# Mutations of a minibinder against a Uma2 family endonuclease

The target was a Uma2 family endonuclease from Planctomycetota, or possibly one domain of it.

Target sequence: MSLKDFDLAEGQPGYLYELSRGVVTVMDVPNPSHFAQMIVIRNQFATYQLAHPDRIYGVGSRADCKILLPSLESERHPDLSVYITSPPRENVWSTWIPEIVIEVVSPSSKHRDYGEKAEEFFLFGVREYWIIDAAKQEMLVLRRSPEGWKERTIRPPKKYRIRLLPGFEFDCGKVFQAAQASGE

Its site consisted largely of loops, with nonpolar residues such as Pro88, Trp96, Ile97 and Phe124 alongside the charged Arg89, Glu99, Arg127 and Arg144. The 65-residue binder met it with two helices.

Starting binder sequence: MKKLEKELKKLNKEAEKAHKKLVKMADKVYDEPDGDVTYDDLPKKYEELIEIQDKIEEVRKKINQ

The two are predicted to dock like this:
């Protein structure tokens, strides 16, 4: 399916869709573990944003951010997107580049999160791509560089200090604890 | 119809080029914080891309009538 045909297609109500290199995919309905992890991630950013009101414009969800790459026949909707800069114009979701993109791994999305999506987010201009994997008890940070993504693995009890947000410490251990508490 | 599809391909290539320039400018902002390019330069570069995206949307509407 082309990006044009995807843009015009009607999906079933209540479902979100992606175009993955010309293939339509239905985005997984979040299970309670994924939902609990998302809450803990959002709370850490919200705490920082309240303390530093001018350092984060906002945190978007799957319904907000659109990573659009027409030449690859791809449209992605990341689990979370962090925007440091203000939007350049109203209604520019497909153009506005998030500085941080975060994916919370599920069994059905694992290979895409570590493969095709990483390339697409780099091409789009994302500064950091975080892959949060409760099954592995690790967070993979992909940081943009002139040579491509530079990888760093963070495991509890270690926290991640992102240079884009001075004073912010991200605790992936709390995310993994939330995944365990809501079930296996 | 073939004219509109040809124009859309041309505009998509222009948008990709403008997007890459925006990303290169953003790279300088984040990698060279003491350099000549700052956060305040990004809006103008965004406007260049948005203008092309507006044209693409107009052409897409015509194709889909």
């Amino acid at each position: 399916m082309s990006l044009k045909d995807f843009d015009l297609a009607e999906g079933q109500p209540g479902y979100l869709y992606e175009l993955s290199r010309g293939v339509v995919t239905v985005m997984d309905v979040p299970n309670p573990s994924h939902f609990a992890q998302m809450i803990v991630i959002r709370n850490q950013f919200a705490t920082y944003q309240l303390a530093h009101p001018d350092r984060i414009y906002g945190v978007g969800s799957r319904a907000d951010c659109k990573i659009l790459l027409p030449s690859l026949e791809s449209e992605r909707h990341p689990d979370l997107s962090v925007y440091i800069t203000s939007p350049p114009r109203e209604n520019v979701w497909s153009t506005w580049i998030p500085e941080i993109v975060i994916e919370v791994v599920s069994p059905s999305s694992k290979h895409r999160d570590y493969g095709e999506k990483a390339e697409e987010f780099f091409l789009f201009g994302v500064r950091e791509y975080w892959i949060i994997d409760a099954a592995k008890q690790e967070m993979l940070v992909l940081r943009r560089s002139p040579e491509g993504w530079k990888e760093r693995t963070i495991r509890p009890p270690k926290k991640y200090r992102i240079r884009l947000l001075p004073g912010f410490e991200f605790d992936c251990g709390k995310v993994f604890q939330a995944a365990q508490a809501s079930g296996e | 119809m073939k004219k509109l599809e040809k124009e859309l391909k041309k505009l998509n290539k222009e948008a990709e080029k403008a997007h890459k320039k925006l990303v290169k400018m953003a790279d300088k902002v984040y990698d060279e914080p003491d350099g000549d390019v700052t956060y305040d330069d990004l809006p103008k570069k965004y406007e260049e891309l948005i203008e092309i995206q507006d044209k693409i949307e107009e052409v897409r509407k015509k194709i889909n009538q």

All structures and binding outcomes were computed, and none was measured experimentally. A script chose the mutations and applied them to the best design so far, and only predicted improvements were carried forward.

## Tyr30Ile, Tyr46Arg, Ile50Leu and Asn64Phe

The first mutant carried isoleucine in place of Tyr30, arginine in place of Tyr46, leucine in place of Ile50 and phenylalanine in place of Asn64. The tyrosines had hydrogen-bonded to target Glu99 and Ile97, respectively, while Ile50 touched target Pro88, Arg89 and Val92, and Asn64 touched target Leu8. With these mutations, predicted binding fell sharply. No reliable pose emerged to show which was responsible.

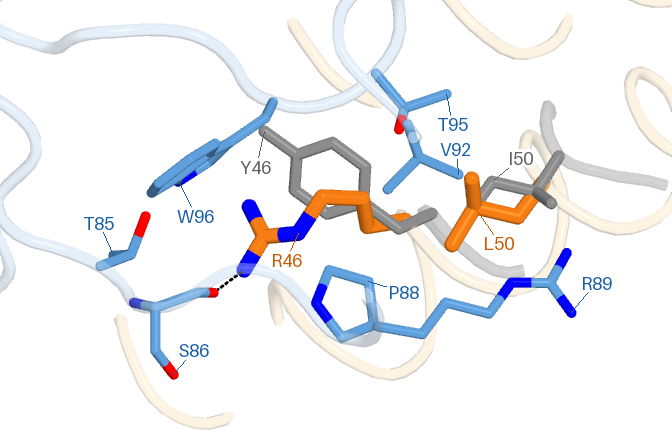
Arginine in place of Tyr46 and leucine in place of Ile50 near target Pro88, Arg89 and Trp96, with old side chains gray, new ones orange and target residues blue. Only one of the repeated predictions is pictured each time, with dashes for its possible hydrogen bonds; the text follows the consensus of the predictions, so the two can differ.

## Pro43Tyr

Tyrosine in place of Pro43 altered a helix 2 position without stable target contacts. The change was predicted to be neutral for binding. The tyrosine lay against target Pro88 and hydrogen-bonded to the target's Ser86 backbone, so added contacts did not guarantee a gain.

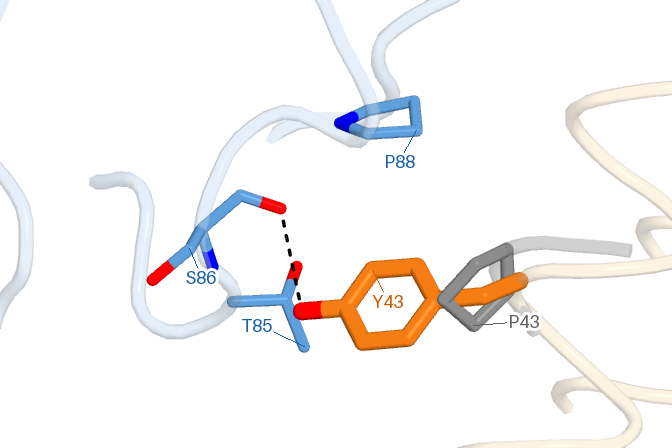
Tyrosine in place of Pro43, with target Thr85, Ser86 and Pro88.

## Glu16Gln, His19Lys, Asp27Ser and Leu42Met

This mutant had glutamine in place of Glu16, lysine in place of His19, serine in place of Asp27 and methionine in place of Leu42. His19 had contacted target Phe124, and Asp27 had formed salt bridges with target Arg127 and Arg144; the others made little contact. The mutant was expected to bind far less tightly. Its pose was uncertain, but losing those helix 1 interactions was a plausible cause.

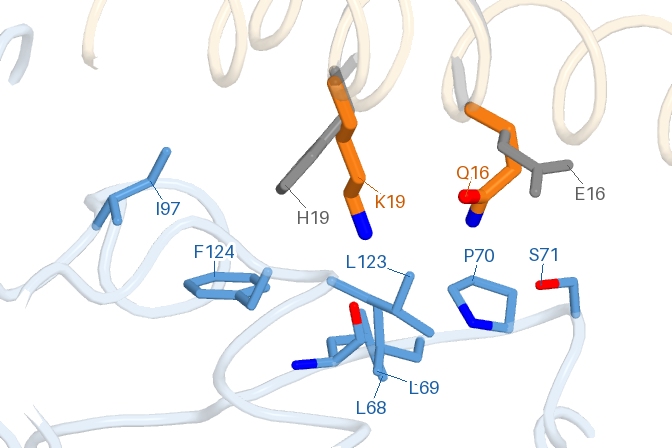
Lysine in place of His19 and glutamine in place of Glu16, overlaid on the earlier pose near target Ser71 and Phe124.

## Glu16Asp, Glu47Ala, Leu49Phe and Ile63Met

Aspartate in place of Glu16 accompanied alanine in place of Glu47, phenylalanine in place of Leu49 and methionine in place of Ile63. The originals had met target Ser71 (faintly), Arg89, Thr95 and Lys4, respectively. The prediction was essentially no change in binding. Phe49 and Met63 kept their predecessors' partners, while Ala47 lost a salt bridge, suggesting that bridge was dispensable.

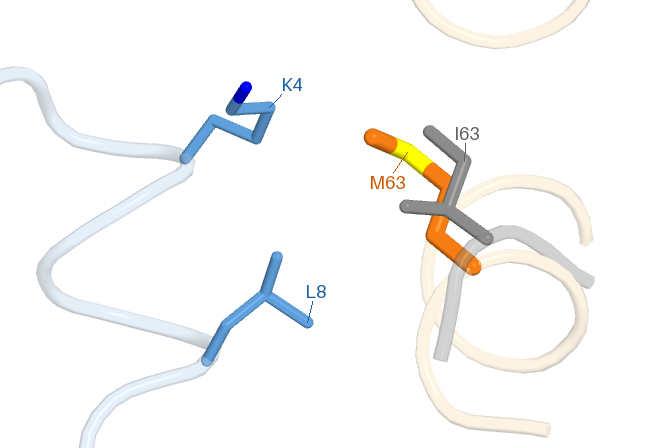
Methionine in place of Ile63 near target Lys4 and Leu8, with the old binder overlaid on the new pose.

## Val23Met, Tyr46Gln and Glu47Tyr

The mutations were methionine in place of Val23, glutamine in place of Tyr46 and tyrosine in place of Glu47. Val23 had rested on target Gly125, Tyr46 on target Pro88, Thr95 and Trp96, and Glu47 had paired with target Arg89. The computed verdict was strongly unfavorable. No dependable pose was found; loss of the Tyr46 ring or crowding at position 23 may have contributed.

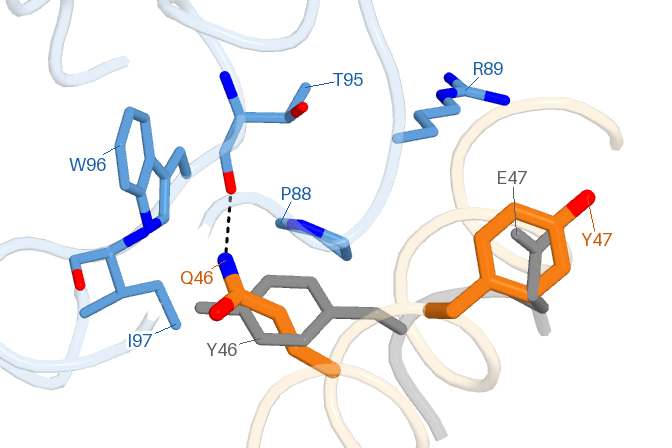
Glutamine in place of Tyr46 and tyrosine in place of Glu47, with target Pro88, Arg89 and Trp96.

## Arg60Gln

Glutamine in place of Arg60 changed a helix 2 residue salt-bridged to target Asp7. Modelled binding was about as strong as in the best design so far. Gln60 only grazed target Lys4, implying that the bridge had added little.

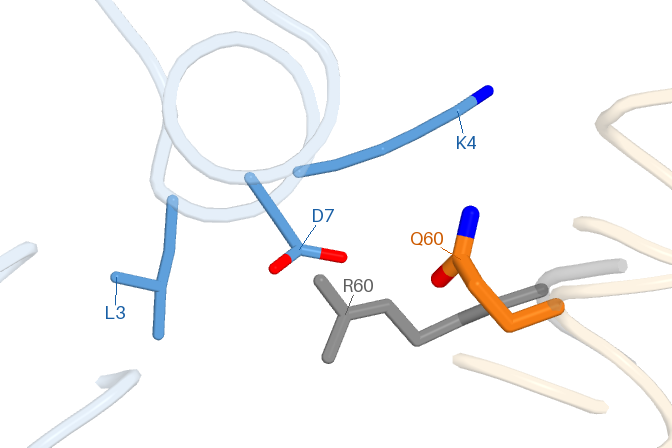
Glutamine in place of Arg60, with target Lys4 and Asp7.

## Gln53Asn

Asparagine in place of Gln53 shortened a helix 2 side chain that scarcely reached target Thr95. Predicted binding stayed about level. Asn53 hydrogen-bonded to that threonine, perhaps merely replacing bonds to water.

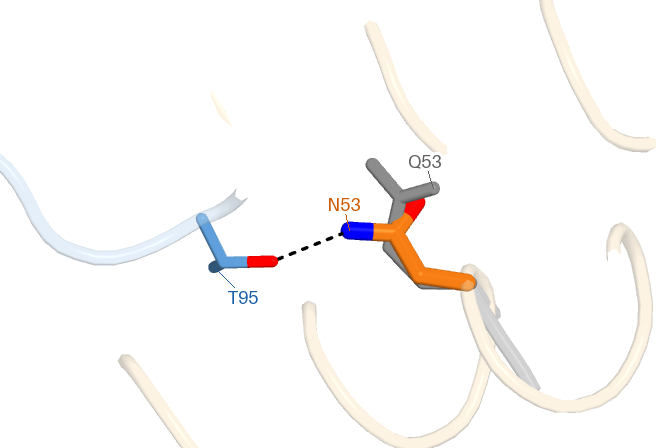
Asparagine in place of Gln53, with target Thr95.

## Asp31Glu

Glutamate in place of Asp31 lengthened a helix 1 residue paired with target Arg127. This was a neutral change for predicted binding. Glu31 exchanged the salt bridge for contact with target Pro146, possibly an even trade.

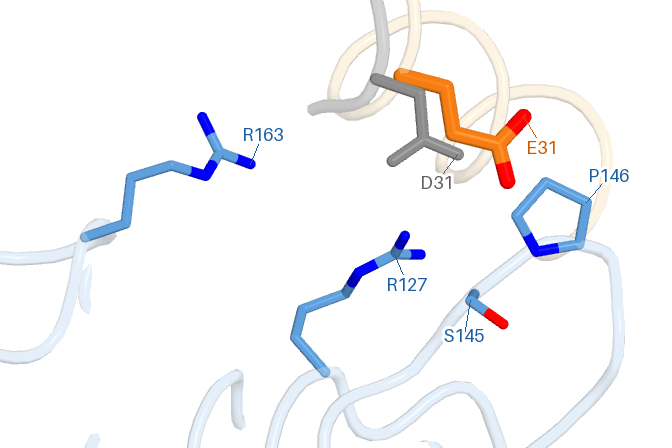
Glutamate in place of Asp31, with target Arg127 and Pro146.

## His19Arg, Asp27Glu, Tyr30Val and Tyr46Phe

This mutant combined arginine in place of His19, glutamate in place of Asp27, valine in place of Tyr30 and phenylalanine in place of Tyr46. The originals had made polar interactions with target Phe124, Arg127, Arg144, Glu99 and Ile97. The mutations were predicted to leave binding much weaker. The binder could not be placed reliably, and no single cause could be identified.

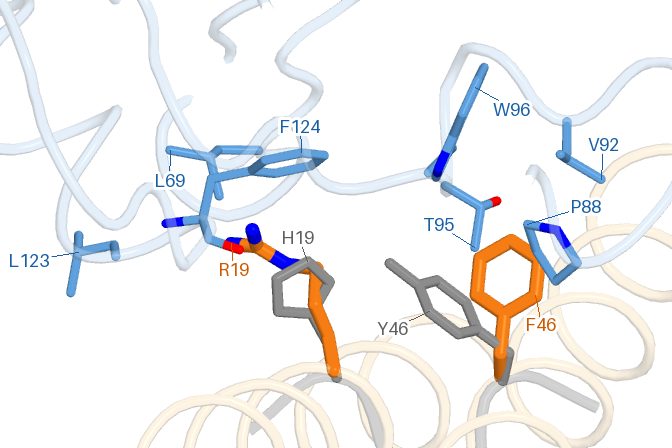
Phenylalanine in place of Tyr46 and arginine in place of His19, overlaid on the earlier pose near target Trp96 and Phe124.

## Glu5Arg, Val23Leu and Asp27Leu

Helix 1 received arginine in place of Glu5 and leucine in place of both Val23 and Asp27. Glu5 had grazed target Lys4, Val23 had touched target Gly125, and Asp27 had bridged target Arg127 and Arg144. The prediction was a far worse binder. No trustworthy pose resulted, but leucine cannot form salt bridges, which may have mattered at position 27.

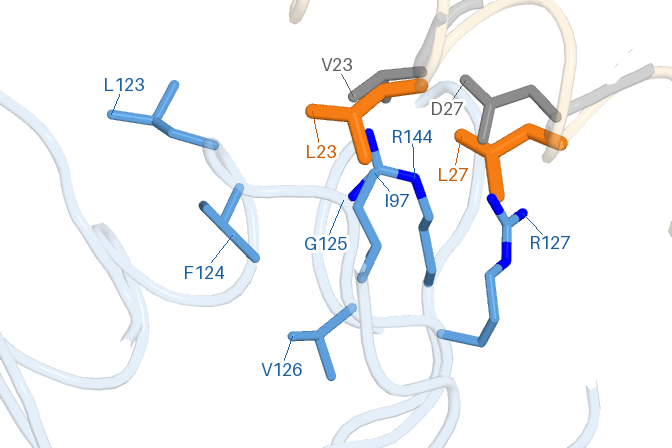
Leucine in place of Val23 and Asp27, overlaid on the earlier pose near target Gly125, Arg127 and Arg144.

## Ala26Lys

Lysine in place of Ala26 extended a helix 1 residue that only brushed target Arg127. The computed verdict was favorable, and the mutation was kept. Lys26 formed a salt bridge with target Glu99, lay along target Ile97 and hydrogen-bonded to its backbone. Its length and positive tip probably satisfied partners beyond alanine's reach.

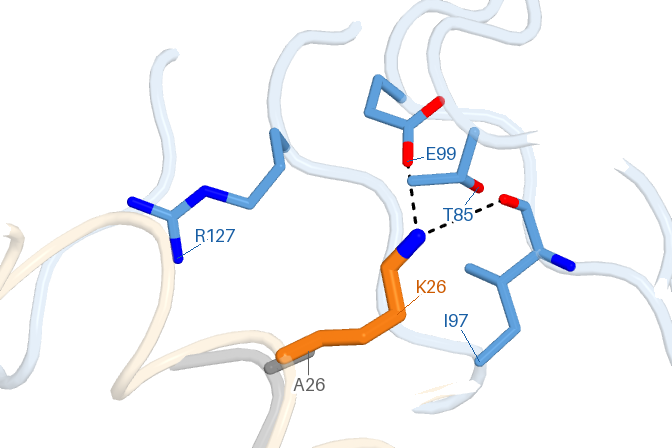
Lysine in place of Ala26, with target Ile97, Glu99 and Arg127.

## His19Met, Asp27Gln, Asp31Leu and Gln53Trp

The Lys26 design received methionine in place of His19, glutamine in place of Asp27, leucine in place of Asp31 and tryptophan in place of Gln53. His19 had touched target Ile97 and Phe124, both aspartates had paired with target Arg127, and Gln53 had grazed target Thr95. Modelled binding was weaker than in the best design so far. The pose changed, bringing Met19 to target Ile84 and Thr85, and Trp53 to target Arg55 and Pro166. Removing the acids may have released helix 1 from its original position.

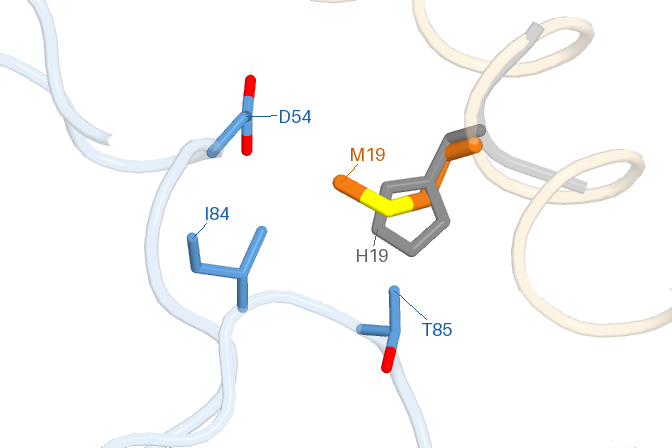
Methionine in place of His19 near target Ile84 and Thr85, with the old binder overlaid on the new pose.

## Glu16Asn, Glu47Gln and Leu49Asn

Asparagine in place of both Glu16 and Leu49 accompanied glutamine in place of Glu47. Glu16 had brushed target Ser71, Glu47 had paired with target Arg89, and Leu49 had rested on target Thr95. Predicted binding went down. The salt bridge disappeared, and Asn49 hardly reached the threonine. Since losing that bridge had been tolerated earlier, reduced nonpolar contact at position 49 seemed the likelier cause.

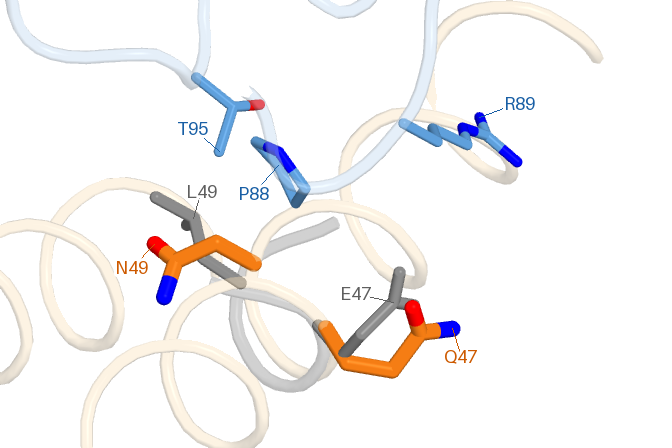
Asparagine in place of Leu49 and glutamine in place of Glu47, with target Arg89 and Thr95.

## Asn12Leu, Tyr30Phe and Pro43Tyr

The mutations were leucine in place of Asn12, phenylalanine in place of Tyr30 and tyrosine in place of Pro43. Only Tyr30 had made stable contacts, with target Glu99, Arg127 and Leu164. Together they improved predicted binding, and all were kept.

Phe30 lost the hydrogen bond to target Glu99 but retained the ring's contacts and added target Thr85. Tyr43 engaged target Ser86 and Pro88, and Leu12 grazed target Pro70. With Lys26 now pairing with target Glu99, the hydroxyl may have been unnecessary, although the gain could not be assigned to one mutation.

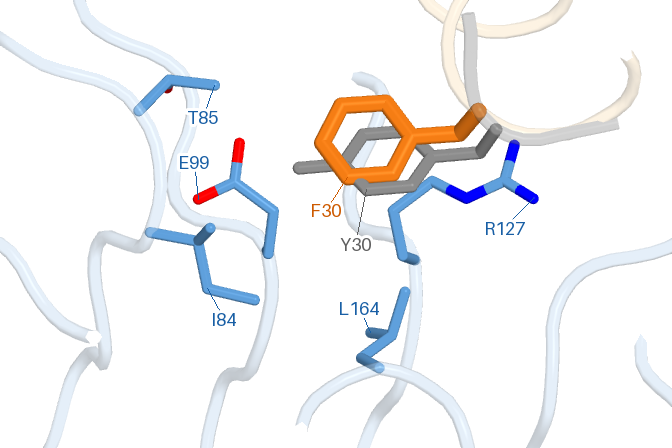
Phenylalanine in place of Tyr30, with target Thr85, Glu99, Arg127 and Leu164.

## Lys26Phe

Phenylalanine in place of Lys26 changed the residue bonded to target Ile97 and Glu99. The mutant was expected to bind less tightly. The ring touched both residues and target Arg127 but formed neither the hydrogen bond nor the salt bridge, suggesting that bulk could not substitute for lysine's charged tip.

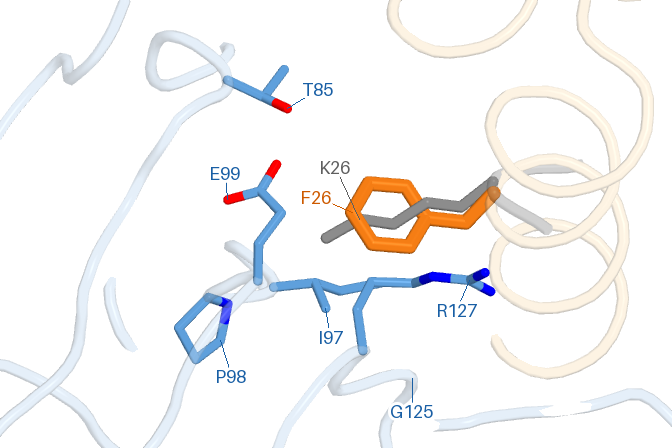
Phenylalanine in place of Lys26, with target Ile97, Glu99 and Arg127.

## Lys2Glu, Met25Val, Asp31Glu and Arg60Gln

This mutant had glutamate in place of both Lys2 and Asp31, valine in place of Met25 and glutamine in place of Arg60. Asp31 had paired with target Arg127, Arg60 by now only grazed target Asp7, and the others lacked stable contacts. The prediction was a better binder, and all four mutations were kept.

Glu31 reached target Pro146, this time retaining the salt bridge, while the other new residues made little or no contact. Glu31 and Gln60 had each been neutral in the starting design, so the source of the gain remained unresolved.

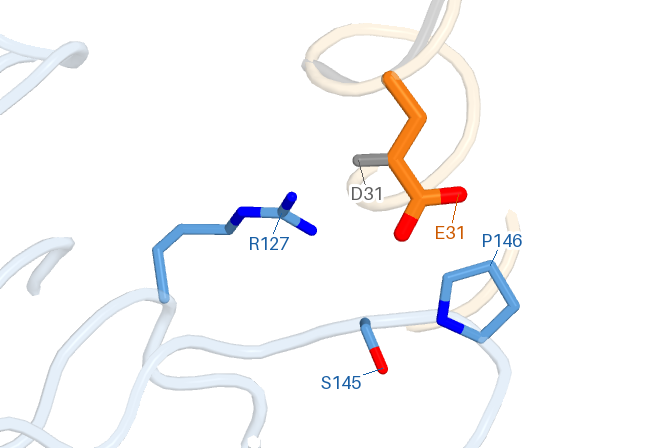
Glutamate in place of Asp31, with target Arg127, Ser145 and Pro146.

## Gln60Glu

Glutamate in place of Gln60 added charge to a residue that brushed target Lys4. The computed verdict was neutral. Glu60 made no lasting contact, again suggesting that this position mattered little.

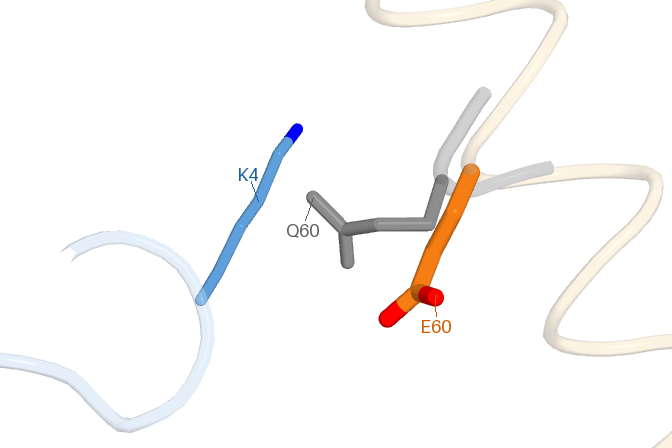
Glutamate in place of Gln60, with target Lys4.

## Phe30Gln, Tyr43Asn, Tyr46Ile and Glu47Trp

Glutamine in place of Phe30 accompanied asparagine in place of Tyr43, isoleucine in place of Tyr46 and tryptophan in place of Glu47. The original rings had covered target residues including Leu164, Pro88 and Trp96, and Glu47 had paired with target Arg89. Modelled binding was far weaker than in the best design so far. The pose was unresolved, but removing three interface rings was a likely cause.

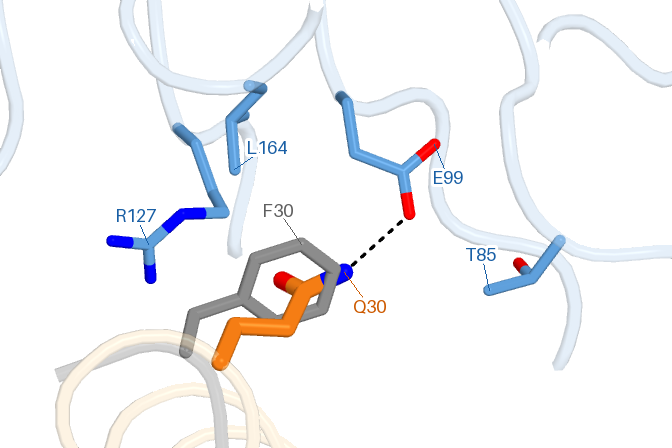
Glutamine in place of Phe30, with target Thr85, Glu99, Arg127 and Leu164.

## The final design and the target's preferences

The best design overall carried Glu2, Leu12, Val25, Lys26, Phe30, Glu31, Tyr43 and Gln60. It was predicted to bind far better than the starting design, with a confidently modelled interface.

Final binder sequence: MEKLEKELKKLLKEAEKAHKKLVKVKDKVFEEPDGDVTYDDLYKKYEELIEIQDKIEEVQKKINQ

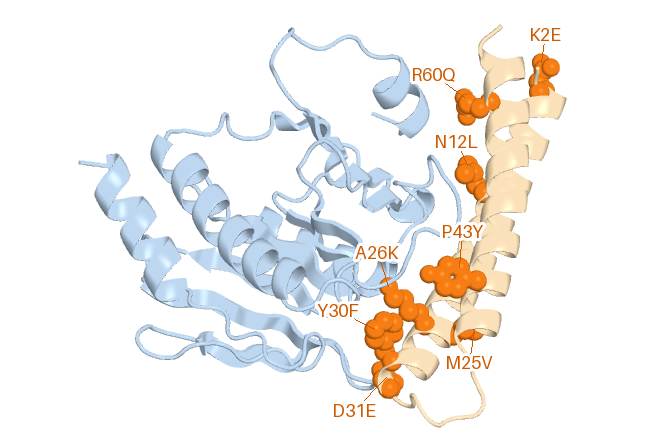
The final complex, with the target pale blue, the binder pale orange and side chains that differ from the start as orange spheres.

On binder helix 1, the predictions favored complementary charges: lysine at 26 for target Glu99 and the Ile97 backbone, aspartate at 27 for target Arg127 and Arg144, and an acid at 31. They also favored an aromatic ring at 30, with His19 and Val23 retained against target Phe124 and Gly125. Only Lys26 was established by single mutations as a predicted gain.

On helix 2, they favored Tyr46 against target Pro88 and Trp96 and a nonpolar residue at 49 against target Thr95. Tyrosine was accommodated at 43, and the salt bridges from 47 and 60 appeared optional. The predictions argued against trading the charge at 26 for bulk, removing the ring at 30, or replacing His19, Val23, Asp27 or Tyr46, although all but the first of these cautions rested on combined mutations.